# Designing a minibinder against a thioesterase

How can a helical protein grip a surface that is partly greasy and partly charged? This site on a thioesterase from Alphaproteobacteria, built from strands, loops and short stretches of helix, mixes methionine, leucine and proline with glutamine and aspartate. A binder has to cover nonpolar groups without leaving polar ones buried and unpaired.

The target sequence is: MSEKMVVSPLQRFADFTVSYQGMFYPMETDHMGHANVRYYSRVFNESAYFTFTTVGITPNYMRKNNRGMAAITENYEYKREILPGDLIQVRSCLINFTPKSLHVWAVMIDPCTDEICSINDQICVSLDTIKRKSVPWPKKIFENGRKMIRSRPKIQ

The starting binder, 90 residues long, is: MLTAEIRAKLKKLLRRLFEKAREEKDFPLALSAHYGIIQLANALFRQNPNPTPEQREEKKRFMRELQEMFRAVVEEFAEKGLLGGDPRRR

The two are predicted to dock like this:
């Protein structure tokens, strides 16, 4: 282990999918001027949908095949507060892919300070929107997903 | 590299883009300009593989200054009800 500074978040996750870019808007604050958990949930959910496209789970695929995605487990860690007007960038990867589900890991970074604001991971299932039950991925999507898996990053 | 000369040029460019955004009441322009300049500054800084503590601090001060400039834009647009983008363009 080196005694030197750790690699900055933007550098460490440079090859992760940039799955969301935006600003924290003043009108989306709680009474105390902080981002509430619903804001984080919205951002990370939008980030997850973008990440799905990297393996072929696109809006077109979902519409044409009557497919959806349902998050069945979500975990959040909050490291630093976000103030109104702050920029955020989410970088994501897949850390698992099974016949009916996938596991997205994502980190929210403030690109001005290059500091981690929060971390999210989600297990999402493939859903048949007509029968309203889980269904396996098509073979091509499953094979793509299996190739894209990375180890879960450790954040201290 | 994110030199003092480059930082000065980026700040000047961002001010001009914020002024244009104000004139045109175009918050998306202000946001994309800010995000673009921040991303460019980060990319230029990463060209230096071994930044000194002084260089890291200079970057931090520069980025905070840009944040403050942008927060002023955000506050102005919020007061005028212009942050929502263009919900009625259609």
């Amino acid at each position: 282990m080196s005694e030197k500074m750790v690699v900055s978040p933007l550098q460490r996750f440079a090859d992760f999918t940039v799955s969301y870019q935006g600003m924290f808007y003043p009108m989306e604050t709680d009474h105390m001027g902080h981002a509430n958990v619903r804001y984080y949930s919205r951002v990370f959910n939008e980030s997850a949908y973008f990440t799905f496209t990297t393996v072929g789970i696109t809006p077109n695929y979902m519409r044409k095949n009557n497919r959806g995605m349902a998050a069945i487990t979500e975990n959040y860690e909050y490291k630093r507060e976000i103030l109104p007007g702050d920029l955020i960038q989410v970088r994501s990867c897949l850390i698992n892919f099974t016949p009916k589900s996938l596991h997205v890991w994502a980190v929210m970074i403030d690109p001005c300070t290059d500091e981690i604001c929060s971390i999210n991971d989600q297990i999402c299932v493939s859903l048949d929107t007509i029968k309203r039950k889980s269904v396996p991925w098509p073979k091509k999507i499953f094979e793509n997903g299996r190739k894209m898996i990375r180890s879960r990053p450790k954040i201290q | 590299m994110l030199t003092a000369e480059i930082r000065a040029k980026l700040k000047k460019l961002l001010r001009r883009l914020f002024e244009k955004a104000r004139e045109e009441k175009d918050f998306p322009l202000a946001l994309s300009a800010h995000y673009g300049i921040i991303q460019l500054a980060n990319a230029l800084f990463r060209q230096n593989p071994n930044p000194t503590p002084e260089q890291r601090e200079e970057k931090k001060r520069f980025m905070r200054e840009l944040q403050e400039m942008f927060r002023a834009v955000v506050e102005e647009f919020a007061e005028k009800g212009l942050l929502g983008g263009d919900p009625r363009r259609r």

Every structure and every effect on binding described here comes from prediction, and none from measurement. Each trial makes one mutation in the binder and is compared with the reference, the best design so far, which at first is the starting binder.

## Trial 1: Phe70Leu

Q: Can leucine stand in for phenylalanine in the binder's third helix?

A: Phe70Leu is a far poorer predicted binder. Phe70 rests against target Met23, whereas the mutant cannot be placed reliably on the target. Leucine is still hydrophobic, so the missing ingredient may be the ring's size or flat face, which suits methionine's polarizable sulfur.

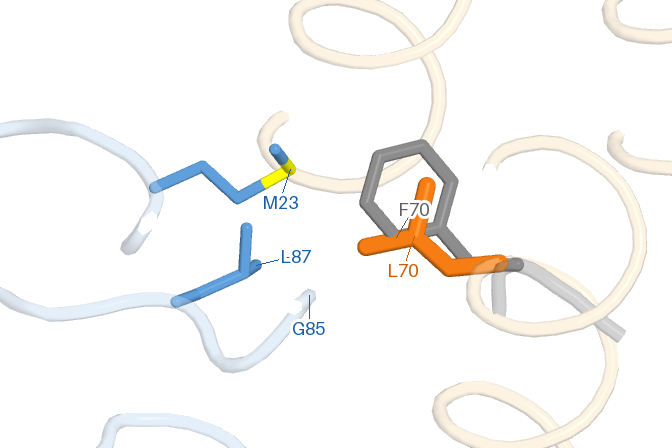
Phe70Leu, overlaid on the reference pose, with target Met23, Gly85 and Leu87; in close-ups the old side chain is gray, the new one orange and target residues blue. These views use one predicted model apiece and draw its polar contacts as dashes; the description keeps to bonds found in a majority of the models.

## Trial 2: Leu31Thr

Q: What does Leu31Thr do in the second helix?

A: Predicted binding is greatly reduced. Binder Leu31 also lies against target Met23, and with threonine the model finds no dependable arrangement. A shorter, more polar side chain probably covers the methionine poorly, and branching close to the backbone is also awkward in a helix.

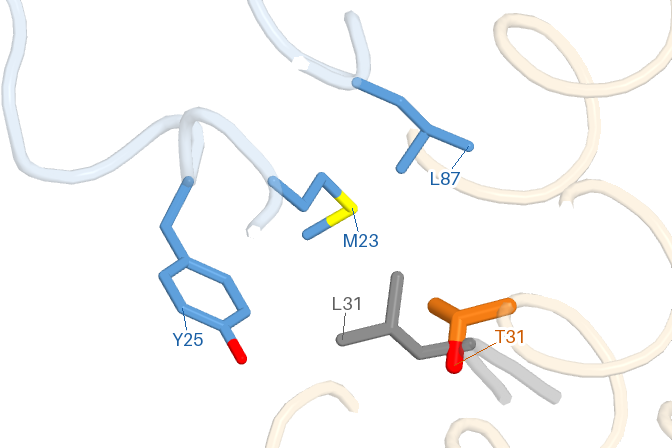
Leu31Thr with target Met23, Tyr25 and Leu87.

## Trial 3: Phe27Tyr

Q: How does Phe27Tyr, which adds just a hydroxyl in the second helix, fare?

A: It is strongly disfavored by the calculation. Binder Phe27 contacts target Met23 and Tyr25, but the mutant's position is uncertain. Since the ring survives, the hydroxyl may lack room or a hydrogen-bonding partner.

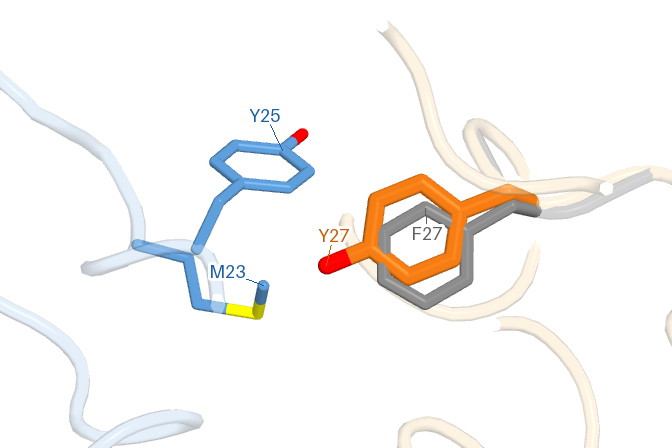
Phe27Tyr, overlaid on the reference pose, with target Met23 and Tyr25.

## Trial 4: Lys59Met

Q: What follows when Lys59Met removes a charge from the third helix?

A: The mutation is predicted to be very damaging. Binder Lys59 only grazes target Asp114, yet without it no trustworthy complex emerges. Attraction between opposite charges may contribute, but so slight a contact does not explain so large an effect.

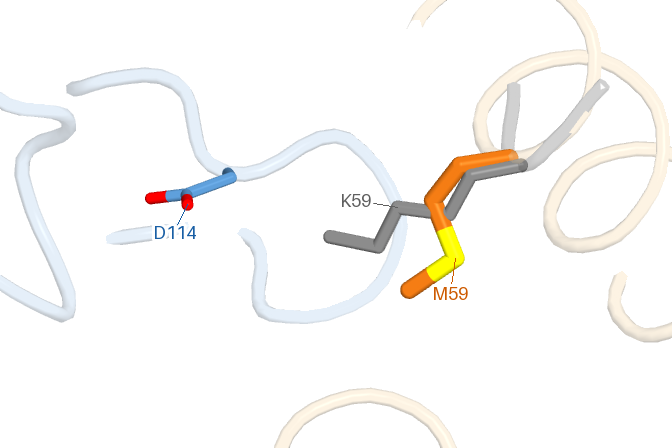
Lys59Met, overlaid on the reference pose, with target Asp114.

## Trial 5: Arg56Trp

Q: Does a bulky aromatic, Arg56Trp in the third helix, make a difference?

A: Predicted binding is essentially unchanged. Binder Arg56 brushes target Met5, and tryptophan makes no consistent contact, although binder Val74 gains one with target Gly85. This position seems too peripheral to matter much. The starting binder remains the reference.

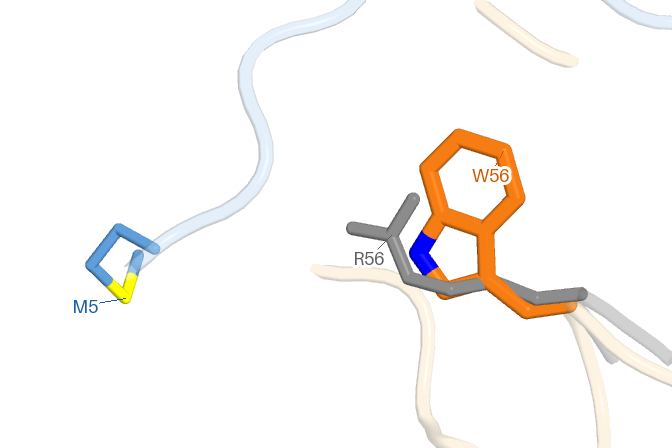
Arg56Trp with target Met5.

## Trial 6: Phe70Glu

Q: What happens with an acid in the third helix, Phe70Glu?

A: This is computed to be highly unfavorable. The ring that met target Met23 is gone, and the binder has no reliable placement. Burying a carboxylate against methionine would be costly, but because leucine also fares badly, loss of the ring is the simpler shared explanation.

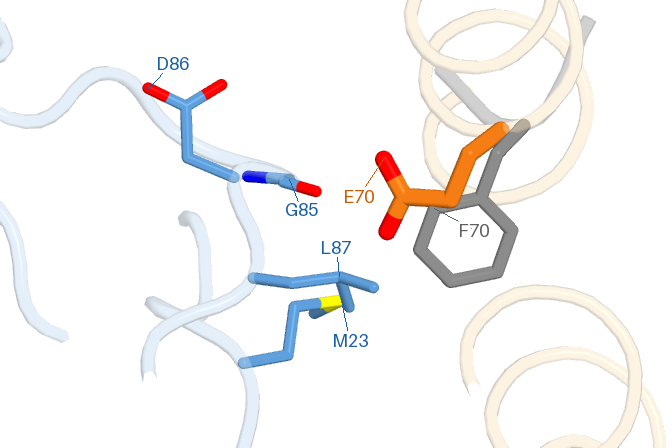
Phe70Glu, overlaid on the reference pose, with target Met23, Gly85, Asp86 and Leu87.

## Trial 7: Arg71Ser

Q: How does the neighboring third-helix position respond to Arg71Ser?

A: The mutant is a much poorer predicted binder. Binder Arg71 forms a salt bridge with target Asp86, and with serine the complex becomes uncertain. Serine has neither the reach nor the charge to replace that pairing, which likely helps hold the helix in place.

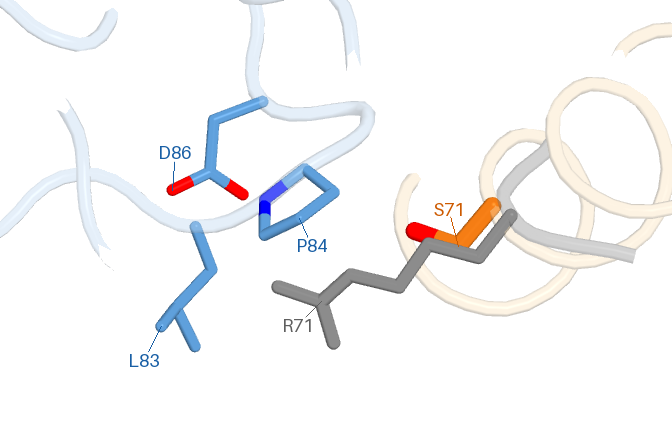
Arg71Ser with target Leu83, Pro84 and Asp86.

## Trial 8: His34Val

Q: What is the effect of His34Val in the second helix?

A: Predicted binding is reduced. Valine keeps histidine's contact with target Leu87, while the surroundings shift. Binder Tyr35 gains a hydrogen bond to the backbone of target Gly22, binder Phe70 reaches Leu87, and binder Leu83 loses target Met27. The smaller side chain may cover Leu87 less fully, though the contacts alone do not settle the cause.

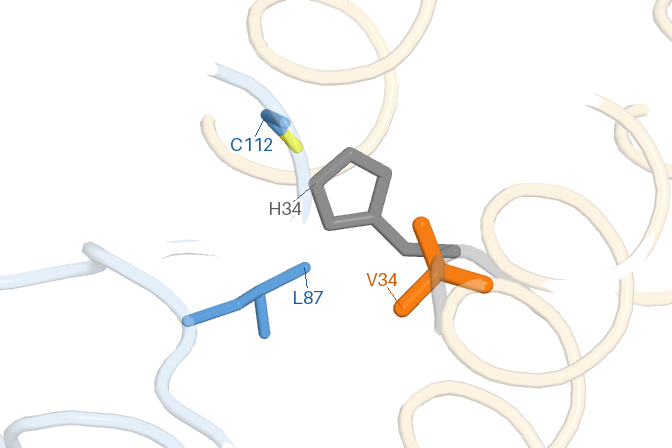
His34Val with target Leu87 and Cys112.

## Trial 9: Tyr35Arg

Q: Can the second helix trade a ring for a long cation, as in Tyr35Arg?

A: The calculation heavily disfavors it. Binder Tyr35 lies against target Gln21 and Leu87 and hydrogen-bonds to Gln89 and the backbone of Ile88. The arginine mutant yields no credible placement. Arginine can donate hydrogen bonds, but it probably cannot replace a broad ring on this uncharged patch.

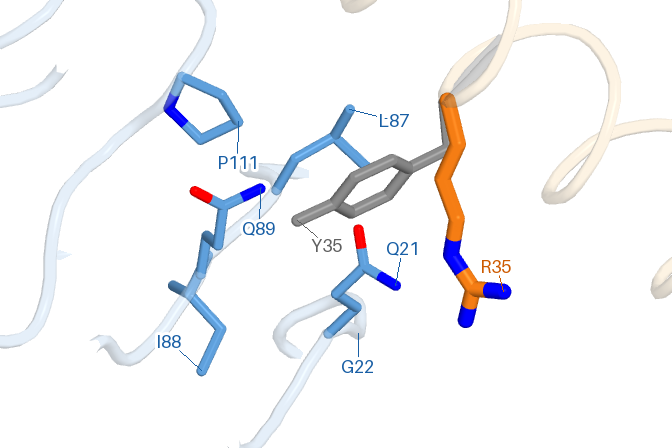
Tyr35Arg, overlaid on the reference pose, with target Gln21, Gly22, Leu87, Ile88, Gln89 and Pro111.

## Trial 10: Gly84Pro

Q: What comes of Gly84Pro in the loop near the binder's C-terminus?

A: Gly84Pro is a better predicted binder. The glycine only skims target Met27, whereas proline settles against target Tyr25, and binder Leu83 gives up its contact with Met27. Proline stacks well on aromatic rings and restricts backbone motion, either of which could account for the gain. This design becomes the reference.

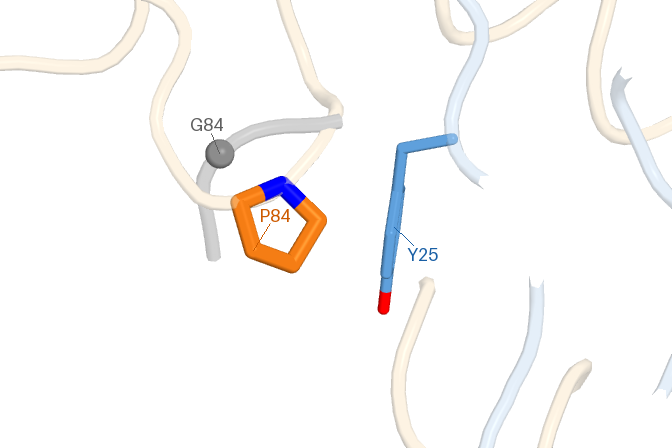
Gly84Pro with target Tyr25.

## Trial 11: His34Ala

Q: With Pro84 in the binder, how does His34Ala fare in the second helix?

A: It is computed to be very unfavorable. Unlike histidine, alanine scarcely reaches target Leu87, and binder Ile38 loses that leucine too. New contacts do not compensate: binder Phe70 meets Leu87, binder Arg46 meets target Gln11, and binder Tyr35 hydrogen-bonds to the backbone of target Gly22. Together with valine, this suggests that position 34 needs enough bulk to cover Leu87.

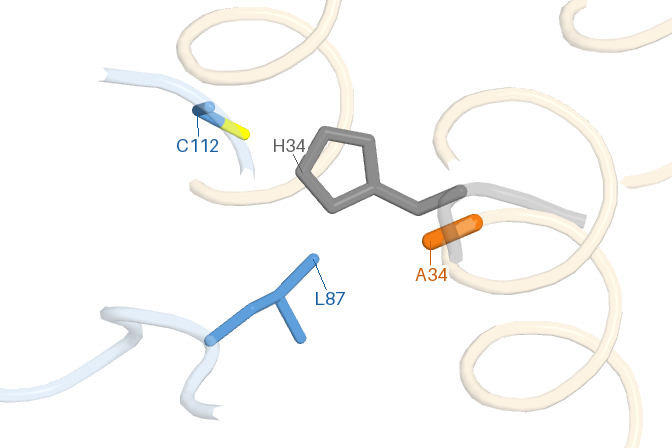
His34Ala with target Leu87 and Cys112.

## Trial 12: Tyr35Lys

Q: What does lysine do in the second helix, in Tyr35Lys?

A: Predicted binding is sharply reduced. In the current reference, Tyr35 touches target Gln21, Gly22 and Leu87 and hydrogen-bonds to the backbone of Ile88. Lysine, like arginine, leaves the complex ill-defined. A flexible, charged chain appears to be a poor substitute for the ring.

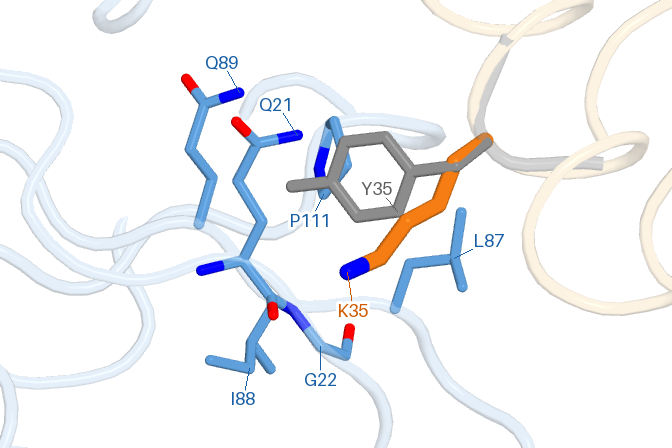
Tyr35Lys, overlaid on the reference pose, with target Gln21, Gly22, Leu87, Ile88, Gln89 and Pro111.

## Trial 13: Tyr35Trp

Q: And what about a larger ring at the same position, Tyr35Trp?

A: This mutation is predicted to be advantageous. Tryptophan keeps target Gln21, Gly22 and Leu87 and adds Pro111, while giving up the hydrogen bond to Ile88. Elsewhere, binder Gln67 gains a hydrogen bond to target Asp86, and the binder's own Asp86 loses contact with target Met27. Across the substitutions here, aromatic surface seems to matter more than the ability to donate hydrogen bonds. Trp35 joins Pro84 in the new reference.

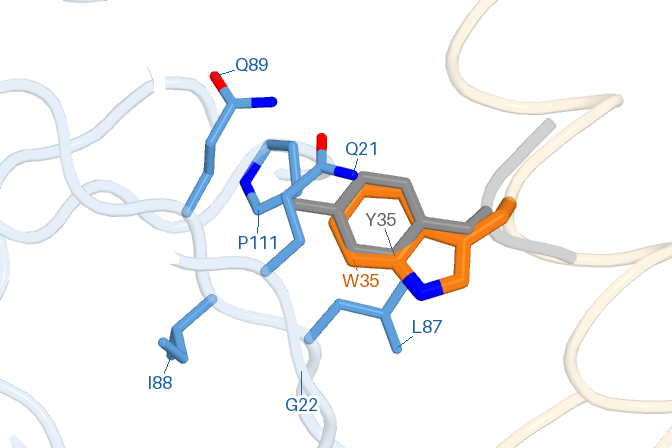
Tyr35Trp with target Gln21, Gly22, Leu87, Ile88, Gln89 and Pro111.

## Trial 14: Gln67Leu

Q: How does swapping an amide for a hydrocarbon, Gln67Leu, affect the third helix's fit?

A: The result is a far poorer predicted binder. Binder Gln67 hydrogen-bonds to target Asp86 and Asp110 while resting on Cys112. With leucine, no convincing binding arrangement appears. Leucine cannot donate hydrogen bonds, so it would probably cover these carboxylates without satisfying them.

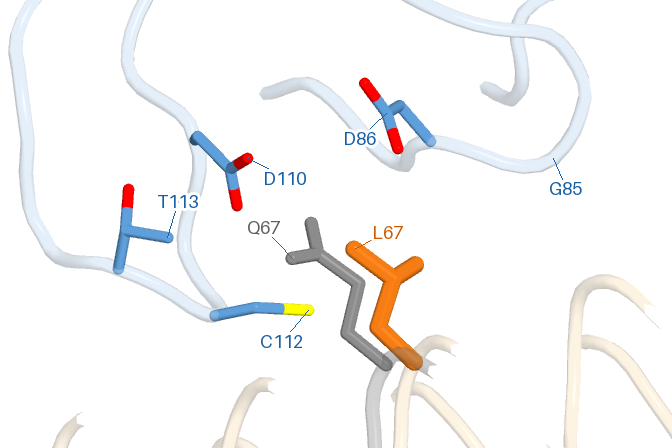
Gln67Leu with target Gly85, Asp86, Asp110, Cys112 and Thr113.

## Trial 15: Leu31Tyr

Q: What does an aromatic ring do at second-helix position 31, in Leu31Tyr?

A: Predicted binding is improved. Leucine touches only target Met23, whereas tyrosine spans Gly22, Met23 and Leu87. Binder Trp35 also gains contact with target Ile88, and binder Gln39 regains a hydrogen bond to target Gln21. Glycine has no side chain and so may leave room for a ring, fitting the view that threonine offers too little surface. Tyr31 is carried into the reference.

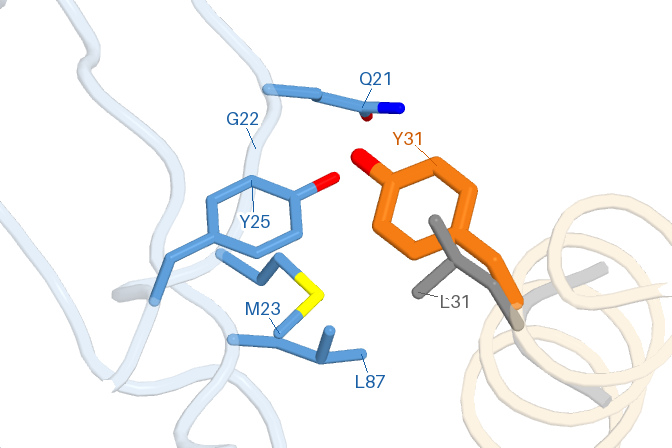
Leu31Tyr with target Gln21, Gly22, Met23, Tyr25 and Leu87.

## Trial 16: Arg88His

Q: Does Arg88His in the binder's C-terminal loop matter?

A: It is predicted to be tolerated, with no clear gain or loss. Neither side chain touches the target consistently. Binder Phe27 and Pro84 lose contact with target Tyr25, and binder Gln39 loses its hydrogen bond to target Gln21, so the contacts do not explain the even outcome. The reference keeps Arg88.

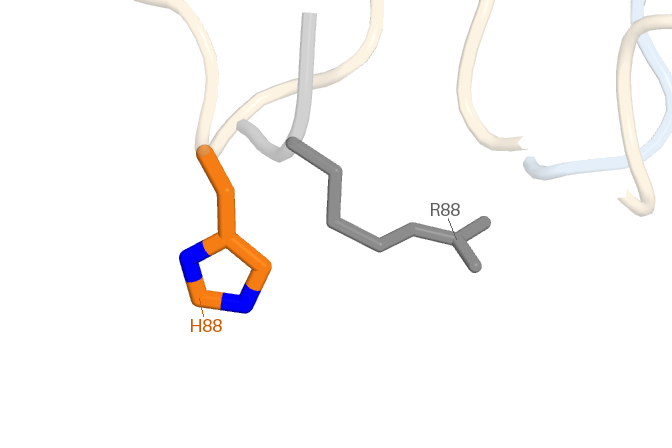
Arg88His, with the reference binder overlaid on the new pose and no target residue close enough to draw.

## The resulting design

The best design carries Leu31Tyr+Tyr35Trp+Gly84Pro. It is a far better predicted binder than the starting design, and its interface is modelled with confidence.

Its sequence is: MLTAEIRAKLKKLLRRLFEKAREEKDFPLAYSAHWGIIQLANALFRQNPNPTPEQREEKKRFMRELQEMFRAVVEEFAEKGLLPGDPRRR

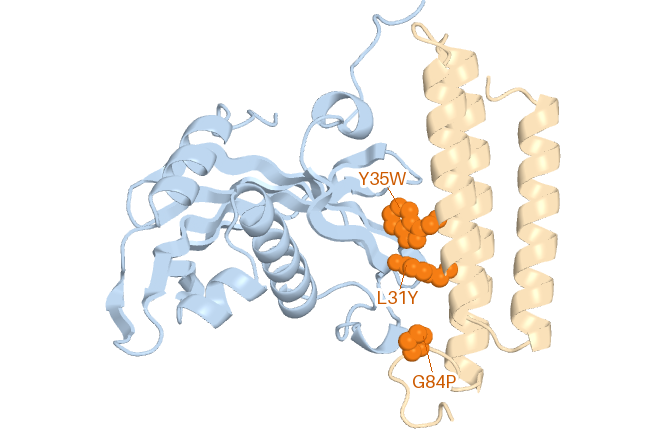
The whole final complex, with the target pale blue, the binder pale orange and the side chains that differ from the start as orange spheres.

## What this target wants from a binder

The predictions favor broad rings over the target's Gln21, Gly22, Met23 and Leu87. On the binder, that means phenylalanine at 27 and 70, tyrosine at 31 and tryptophan at 35, with histidine preferred to smaller residues at 34. At the edge, they favor proline at binder position 84, against target Tyr25.

The target's acidic residues call for polar partners: binder Gln67 for Asp86 and Asp110, and binder Arg71 for Asp86. Binder Lys59 is also worth keeping, though the reason is unclear. Binder Ile38, Asn42 and Met63 contact the target's Pro111–Cys112 loop, and binder Val74, Ala78 and Leu83 meet target Pro26, but these positions are untested.

The calculations advise against smaller side chains at binder positions 31, 34 and 70, charges at 35 or 70, an added hydroxyl at 27, and removing the polar groups at 59, 67 or 71. The substitutions tried at 56 and 88, which have little or no target contact, leave predicted binding about the same.